# An antibody Fv against ribosomal protein uL29

## The starting interface

The starting design was an antibody Fv set against the N-terminal region of large ribosomal subunit protein uL29 from a Planctomycetota bacterium. All structures and binding outcomes described here came from computation, and none was measured.

Target: MKITEIRALDDGDLQVQLEKLRRELFDLRVRAATESIDNPRAIREIRRTVARIITEQHQRSTQGSAS

Starting Fv: VH: EVQLQQSGTVLARPGASVKMSCEASGYTFTAYNIHWLKKRPGQGLEWIGTINPEDGTTSYNQRFKGKAKLTAVTSTSTAYMELSSLTNEDSAVYYCTRGPASSTTSFERSYWGQGTTLTVSS VL: DIQMTQTTSSLSASLGDRVTISCRASQDISGDLTWYQQKPDGTVKLLIYYASSLYSGVPSRFSGSGSGTDYSLTISNLEQEDVANYFCQQDRSTPATFGGGTKLEIK

Here is the predicted structure of the unmutated complex.
């Protein structure tokens, strides 16, 4: 997911997306541990997107408190 | 403010095609997917398909493959659905809804259009 | 396809009451359940996502619970503005499918 797409989302939608990605990451890790199905590329891509969303949420928080 | 304005009521004959529109405003059009839903009386909503307006990528409910075609025009912030080979079973209210484009499988629909009524009669 | 069932089609309650609306899936959906509110004027709002997470701007008197196949929406301290149709949606398996809705009225 591109950073420009993340920056265009409303705060509520950022949180929805973050929770969705965290649940997908958990499911992938459970499958890797229990079914011997490993998808490290998908895991890495989800982690990257999660980090970008968290960074954007933090930037919005600091901009709102920087006044 | 976010709005999804759908095109007006359509009357059509069996075998025809119809193209209906969903004009978006109040947000970055390419940041959100557009989902299309069908509502017939006495039935729950049915998901038809989803389009990502940025790259035109679509996903369809298998029941509607060949029936529905989704497109989007970013310069006018408008999504379209074309229904072909119409039958009485296509008579319904059709909704467009908005969900985050960043989730490839997200169906959380934060905003909905008002609906377009299609009546197919011989 | 996963069938979503809301067995109660209508519900009547008093202001200030606590009401619970049920939704059942035909198979495990692992919490991939969304609740929507459709007001009498036709406008639809997202209330709850992932069974229990409150969408931004939704009052805290709304809560969701459940797992597996059985899910509930609870409205505490019922207010006049809560008159609406409430329906659930799963997105665990394609195609996304919806419950038939529960209409809430206030005496």
């Amino acid at each position: 997911m591109k950073i420009t797409e993340i920056r265009a989302l409303d705060d509520g939608d950022l949180q929805v997306q973050l929770e969705k990605l965290r649940r997908e990451l958990f499911d992938l890790r459970v499958r890797a541990a229990t079914e011997s199905i490993d998808n490290p590329r998908a895991i890495r891509e989800i982690r990257r997107t999660v980090a970008r969303i968290i960074t954007e949420q933090h930037q919005r928080s600091t901009q709102g408190s920087a006044s | 403010e976010v709005q999804l304005q759908q095109s007006g009521t359509v009357l059509a004959r069996p075998g025809a095609s119809v193209k209906m529109s969903c004009e978006a405003s109040g947000y970055t059009f390419t940041a959100y997917n557009i989902h299309w839903l069908k509502k017939r009386p006495g039935q729950g909503l049915e998901w038809i398909g989803t389009i990502n307006p940025e790259d035109g990528t679509t996903s369809y409910n298998q029941r509607f493959k060949g029936k529905a075609k989704l497109t989007a025009v970013t310069s006018t912030s408008t999504a379209y659905m074309e229904l072909s080979s119409l039958t009485n079973e296509d008579s319904a209210v059709y909704y467009c809804t908005r969900g985050p484009a960043s989730s490839t499988t997200s169906f959380e629909r934060s905003y909905w259009g008002q609906g377009t009524t299609l009546t197919v009669s011989s | 396809d996963i069938q979503m069932t809301q067995t109660t089609s209508s519900l009547s309650a008093s202001l200030g009451d606590r009401v619970t609306i049920s939704c059942r899936a035909s198979q495990d959906i692992s919490g991939d359940l969304t609740w929507y509110q459709q007001k009498p004027d036709g406008t639809v709002k997202l209330l709850i996502y992932y069974a229990s997470s409150l969408y931004s701007g939704v009052p805290s008197r709304f809560s969701g619970s459940g797992s597996g196949t059985d899910y509930s929406l609870t409205i505490s301290n019922l207010e006049q503005e809560d008159v609406a149709n409430y329906f659930c949606q799963q997105d665990r398996s394609t195609p996304a499918t919806f419950g038939g809705g529960t209409k809430l009225e206030i005496k």

Heavy- and light-chain residues carry the prefixes H: and L:, and target residues have none. Numbering is sequential along each chain, not by an antibody scheme.

The heavy chain covered the short turn at L9 and D10 and the start of the following helix. H:T28 rested on A8, while H:Y32 lay against L9 and D13 and hydrogen-bonded to D13 and the D10 backbone. In CDR-H3, H:R98 formed salt bridges with D10 and D13, H:P100 touched D13, H:S102 hydrogen-bonded to Q17, and H:E108 leaned on V16. H:E54 sat near the like-charged E5.

The light chain followed the helix. L:Y55 covered G12 and V16 and hydrogen-bonded to D13, the framework residue L:Y49 lay over V16 and E19, and L:Y50 spanned E19, K20 and R23. L:S53 added a hydrogen bond to E19.

Each variant was built on the best design so far, called the template, and compared with it.

## The light chain along the helix

With L:Y49W + L:Y50R, affinity for the target was predicted to fall. The two tyrosines had covered the helix from V16 to R23, and the variant could not be placed reliably, so its contacts were unknown. Tryptophan may have been too bulky, and arginine, though able to pair with E19, would also have faced the positive K20 and R23.

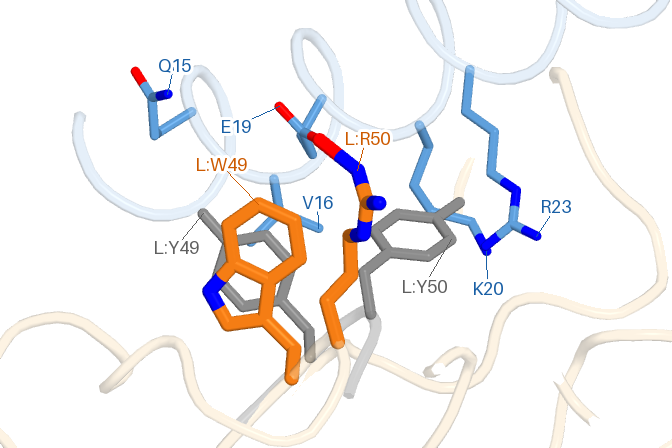
L:Y49W + L:Y50R near Q15, V16, E19, K20 and R23, with old side chains in gray, new ones in orange and target residues in blue. The close-ups each come from a single predicted structure, whose polar contacts are dashed; some don't hold up in repeat predictions, and the text doesn't count them.

Under L:Y49H + L:Y55F, modelled binding was worse. No dependable pose emerged. Histidine offered a smaller, more polar ring to V16 and E19, while phenylalanine kept the ring at L:55 but lacked the hydroxyl suited to bonding with D13. Either change could have been responsible.

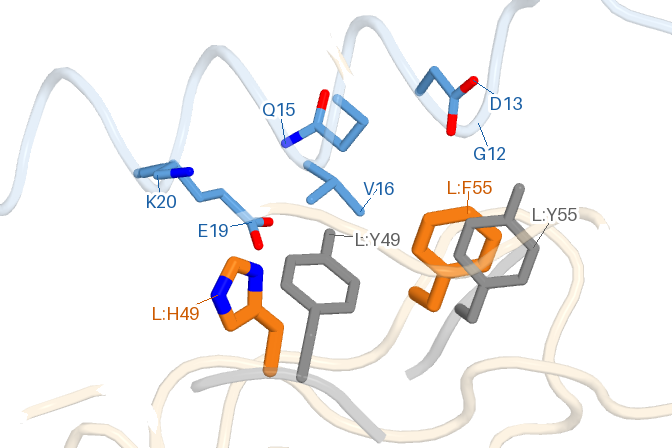
L:Y49H + L:Y55F beside G12, D13, Q15, V16, E19 and K20.

The variant H:Y32P + L:Y49F + L:Y50P gave a predicted loss of affinity. Its position on the target was uncertain. Proline could reproduce neither the hydrogen bonds of H:Y32 nor the reach of L:Y50, and it may have distorted both loops. The milder change at L:49 could not be judged in that company.

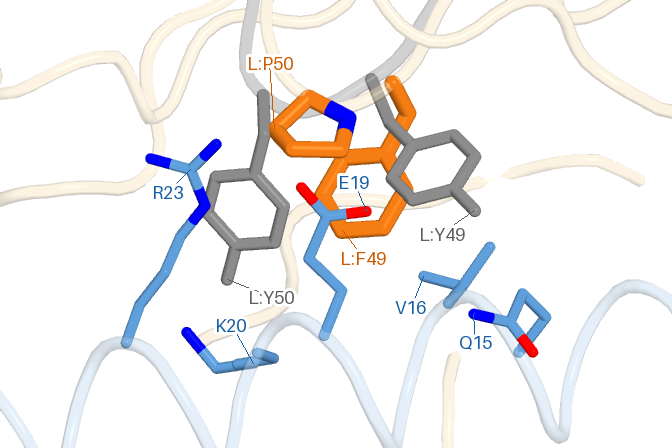
L:Y49F and L:Y50P overlaid on the template's pose, with Q15, V16, E19, K20 and R23.

Following L:Y50W + L:Y55H, the Fv was expected to bind more weakly. Both positions stayed aromatic, yet the binding mode was unresolved. Ring size and shape probably mattered: tryptophan would need more room along E19, K20 and R23, and histidine might fall short of D13.

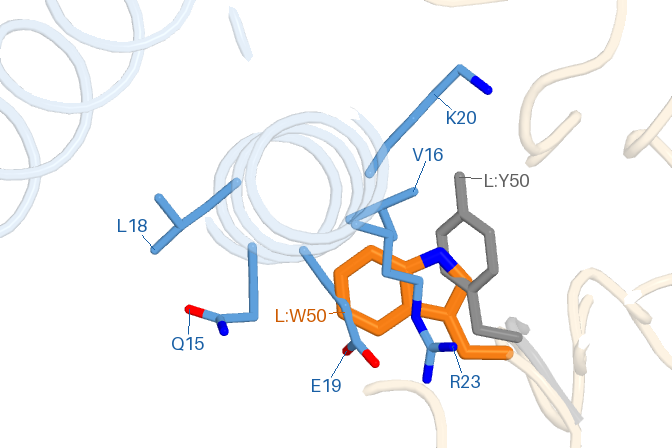
L:Y50W overlaid on the template's pose, with Q15, V16, L18, E19, K20 and R23.

Given H:S103D + L:Y50H, the Fv was predicted to bind less well. H:S103 had made no lasting contact, whereas L:Y50 had lain across the long side chains of E19, K20 and R23. A smaller ring plausibly covered less of them, although without a trustworthy pose an effect of the aspartate on CDR-H3 could not be excluded.

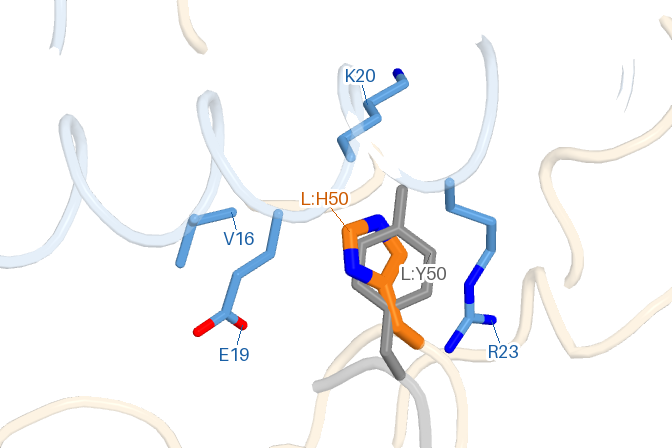
L:Y50H beside V16, E19, K20 and R23.

## The heavy-chain loops and their neighbours

When the Fv took on H:T28V + H:T105E + H:S106Y, its modelled engagement was impaired. H:T28 had touched A8, H:S106 had only grazed K20, and H:T105 had no persistent partner. The variant had no reliable placement. A tyrosine at H:106 may have crowded the helix, but the old contacts gave no clear explanation.

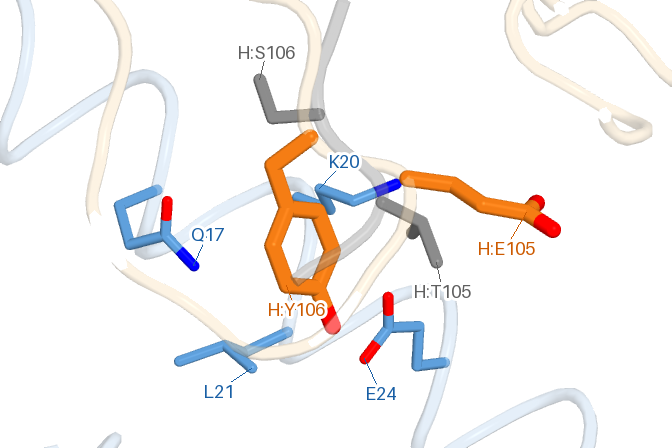
H:T105E and H:S106Y overlaid on the template's pose, with Q17, K20, L21 and E24.

With H:S103P + L:Y55L, computed affinity dropped. Leucine was chemically reasonable beside V16, but it had neither a flat face for G12 nor a hydrogen-bond donor for D13. Proline, at a position without regular target contact, may have bent CDR-H3. The pose was too uncertain to separate these ideas.

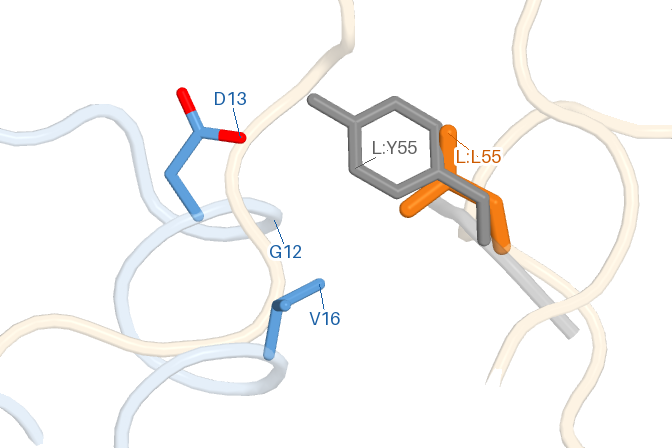
L:Y55L overlaid on the template's pose, with G12, D13 and V16.

Under H:A31P + H:Y32K + H:T105Q, predicted binding was poorer. H:A31 had merely brushed E5, A8 and L9, and H:T105 had stood clear, so the main contacts at stake belonged to H:Y32. Lysine suited the charge of D10 and D13, but was probably a poor stand-in for a ring that also covered L9. No convincing complex was obtained.

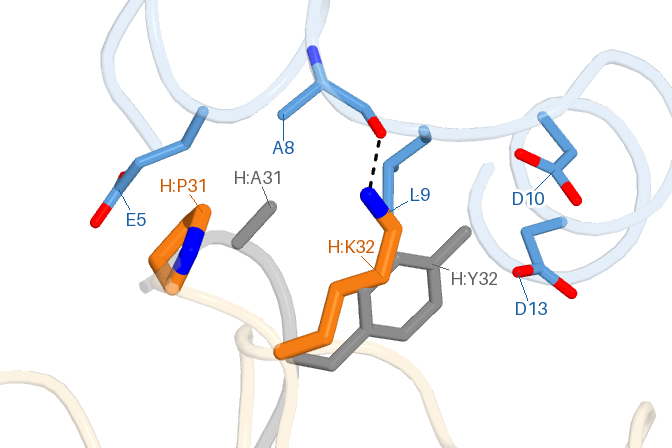
H:A31P and H:Y32K beside E5, A8, L9, D10 and D13.

The variant H:P100I + L:Y49W led to lower predicted affinity. It changed the residue against D13 and the ring over V16 and E19, and left the pose undetermined. L:Y49W had also been in the first variant, which cast suspicion on the larger ring, but neither substitution was tested alone.

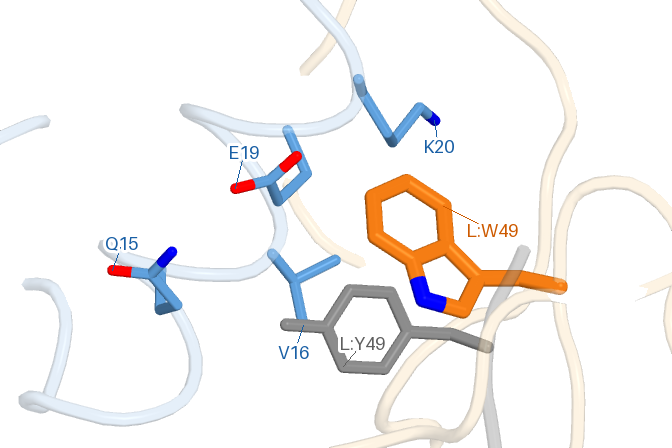
L:Y49W beside Q15, V16, E19 and K20.

Following H:P100Q + L:Y55M + L:R92Y, modelled binding was weaker. H:P100 and L:Y55 had both met D13, while L:R92 had only skimmed D27. The variant did not settle into a credible pose. Flexible side chains may have fitted less well than the rings they replaced, and methionine could not donate a hydrogen bond to D13.

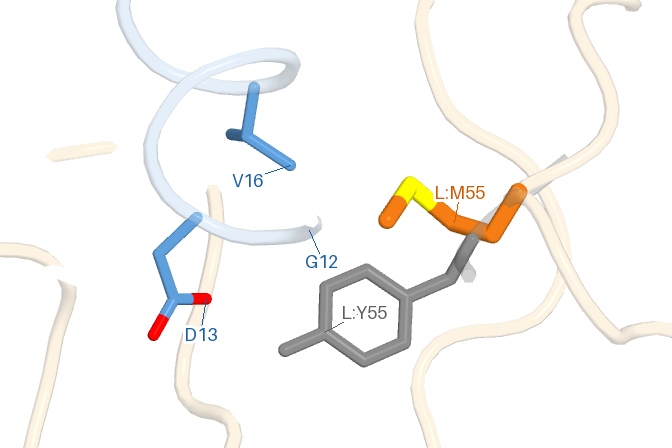
L:Y55M overlaid on the template's pose, with G12, D13 and V16.

## The surface around V16

Given H:P100V + H:E108I, the Fv was predicted to bind far better. Where proline had touched D13, valine now lay against V16, and isoleucine kept the V16 contact that glutamate had made. Elsewhere, H:A101 came to rest on L9 and Q17, and the L:S30 backbone gained a hydrogen bond to R23.

Branched hydrocarbon side chains suit an exposed valine, and removing a carboxylate near this acidic stretch may also have helped. The two substitutions could not be credited separately, and the earlier H:P100I variant showed that a branched residue there was no guarantee. This variant became the template.

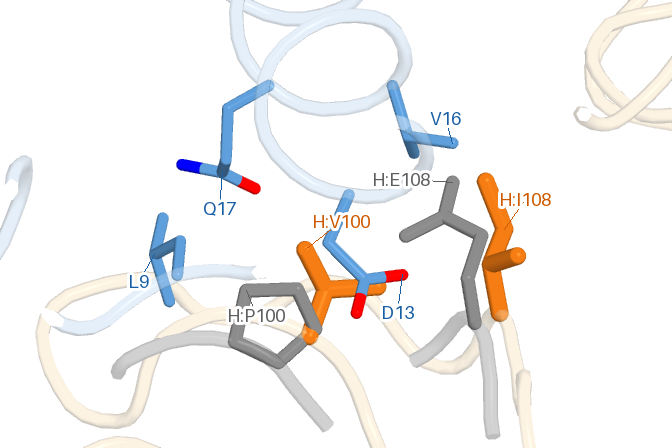
H:P100V + H:E108I with L9, D13, V16 and Q17.

Once the new template took on L:Y55T + L:S56N, its predicted engagement was severely impaired. L:S56 had only glanced off G12, whereas L:Y55 had covered G12 and V16 and bonded to D13. Threonine kept a hydroxyl, but probably on too short a side chain to do that work. The pose became unreliable, and neither substitution was retained.

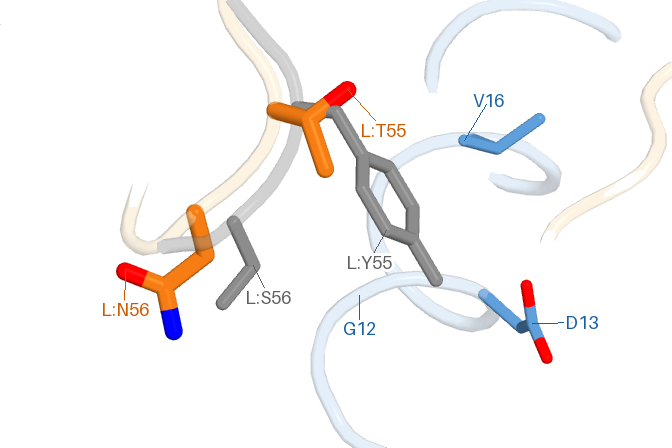
L:Y55T + L:S56N beside G12, D13 and V16.

## The charged edges

With H:E54D + H:R109K + L:L54S, affinity was predicted to rise. H:E54 had been close to E5, and the shorter aspartate made no regular contact with the target, which may have eased repulsion. The other two positions had no stable target contact before or after, so any contribution from them was presumably indirect. All three substitutions passed into the template.

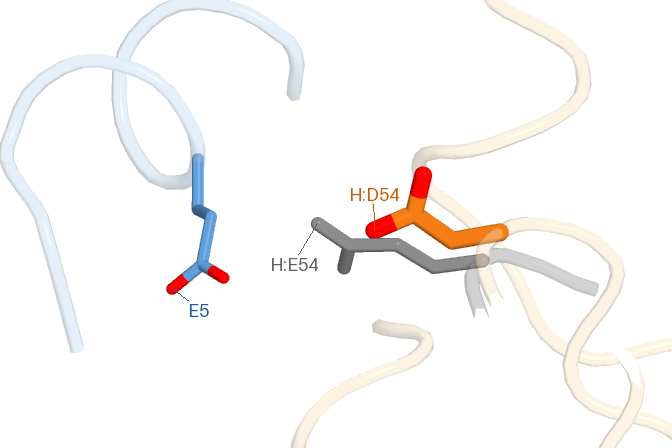
H:E54D and the target's E5.

Under L:S30E + L:Y49E, modelled binding was much worse. Glutamate at L:49 removed the ring from V16 and would have put a negative charge beside E19. L:S30 had bonded to R23 through its backbone, so a new side chain need not have broken that link. L:Y49E was therefore the likelier cause, though no dependable pose supported the inference. The template was unchanged.

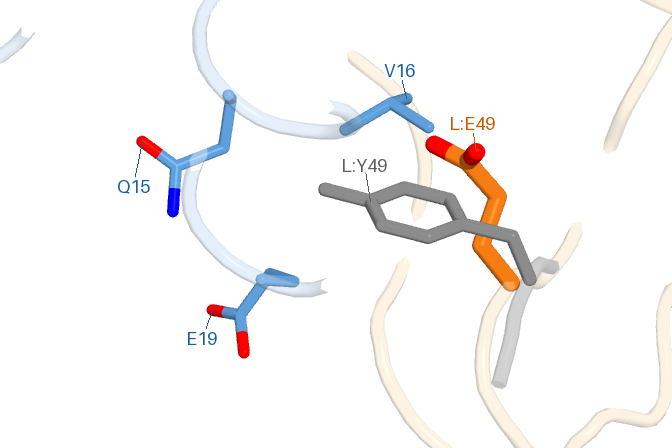
L:Y49E overlaid on the template's pose, with Q15, V16 and E19.

The variant H:T105D + H:F107M brought a predicted gain in affinity. H:T105 had lacked a partner, but the aspartate formed a salt bridge with K20. H:107 remained without steady target contact, and H:V100 lost a contact with D13 that it had in the preceding template.

The salt bridge was the most evident explanation, although the methionine may have helped shape the loop. Glutamate at H:105 had been part of a variant that fared worse, so either side-chain length or the surrounding substitutions mattered too. Both new substitutions were kept.

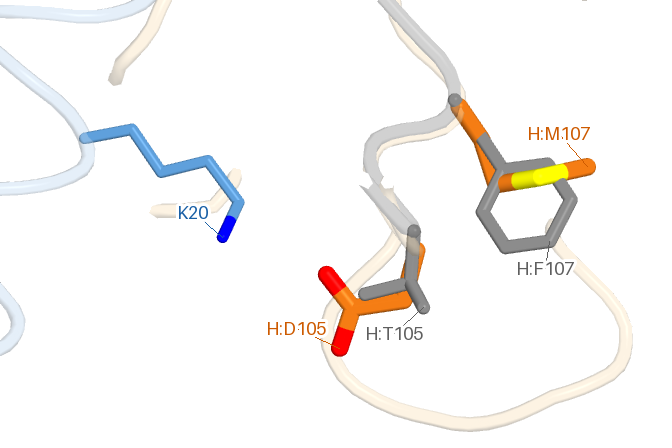
H:T105D + H:F107M with the target's K20.

## The assembled interface

That last variant was the best overall, with far stronger predicted binding than the start and a confidently modelled interface. It carried H:E54D + H:P100V + H:T105D + H:F107M + H:E108I + H:R109K + L:L54S.

Final Fv: VH: EVQLQQSGTVLARPGASVKMSCEASGYTFTAYNIHWLKKRPGQGLEWIGTINPDDGTTSYNQRFKGKAKLTAVTSTSTAYMELSSLTNEDSAVYYCTRGVASSTDSMIKSYWGQGTTLTVSS VL: DIQMTQTTSSLSASLGDRVTISCRASQDISGDLTWYQQKPDGTVKLLIYYASSSYSGVPSRFSGSGSGTDYSLTISNLEQEDVANYFCQQDRSTPATFGGGTKLEIK

The original contacts of the tyrosines and H:R98 persisted. H:A31 now joined H:T28 on A8, and L:D32 formed a salt bridge with R23. H:I108 was no longer among the steady contacts, nor was the hydrogen bond from H:S102 to Q17.

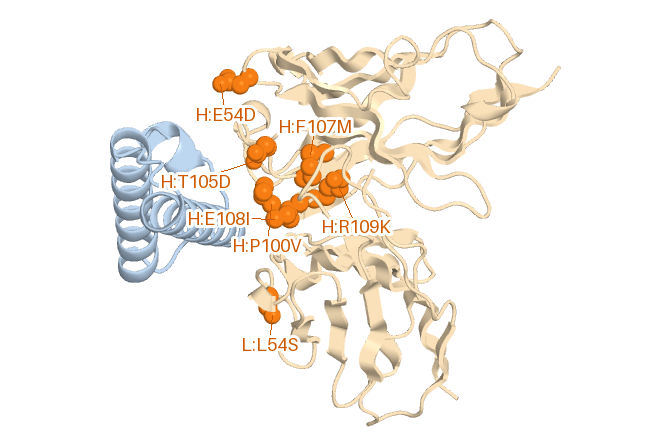
The final complex, with the target in pale blue, the Fv in pale orange and side chains that differ from the start as orange spheres.

## What this target wants

The predictions favored tyrosine at H:32, L:49, L:50 and L:55, with rings lying along the target from L9 to R23 and those at H:32 and L:55 also hydrogen-bonding to D13. Every variant that replaced one of them fared worse, though always with other substitutions present.

Between the rings, the favored designs had compact hydrophobic residues: valine at H:100 against V16, alanine at H:101 against L9 and Q17, and isoleucine nearby at H:108. Charges were matched locally, with H:R98 facing D10 and D13, and aspartates at H:105 and L:32 facing K20 and R23. L:S53 supplied a neutral hydrogen-bond donor for E19.

The models argued against resizing or removing the tyrosine rings and, more tentatively, against new prolines in the binding loops and acidic side chains reaching toward E5, V16 or E19.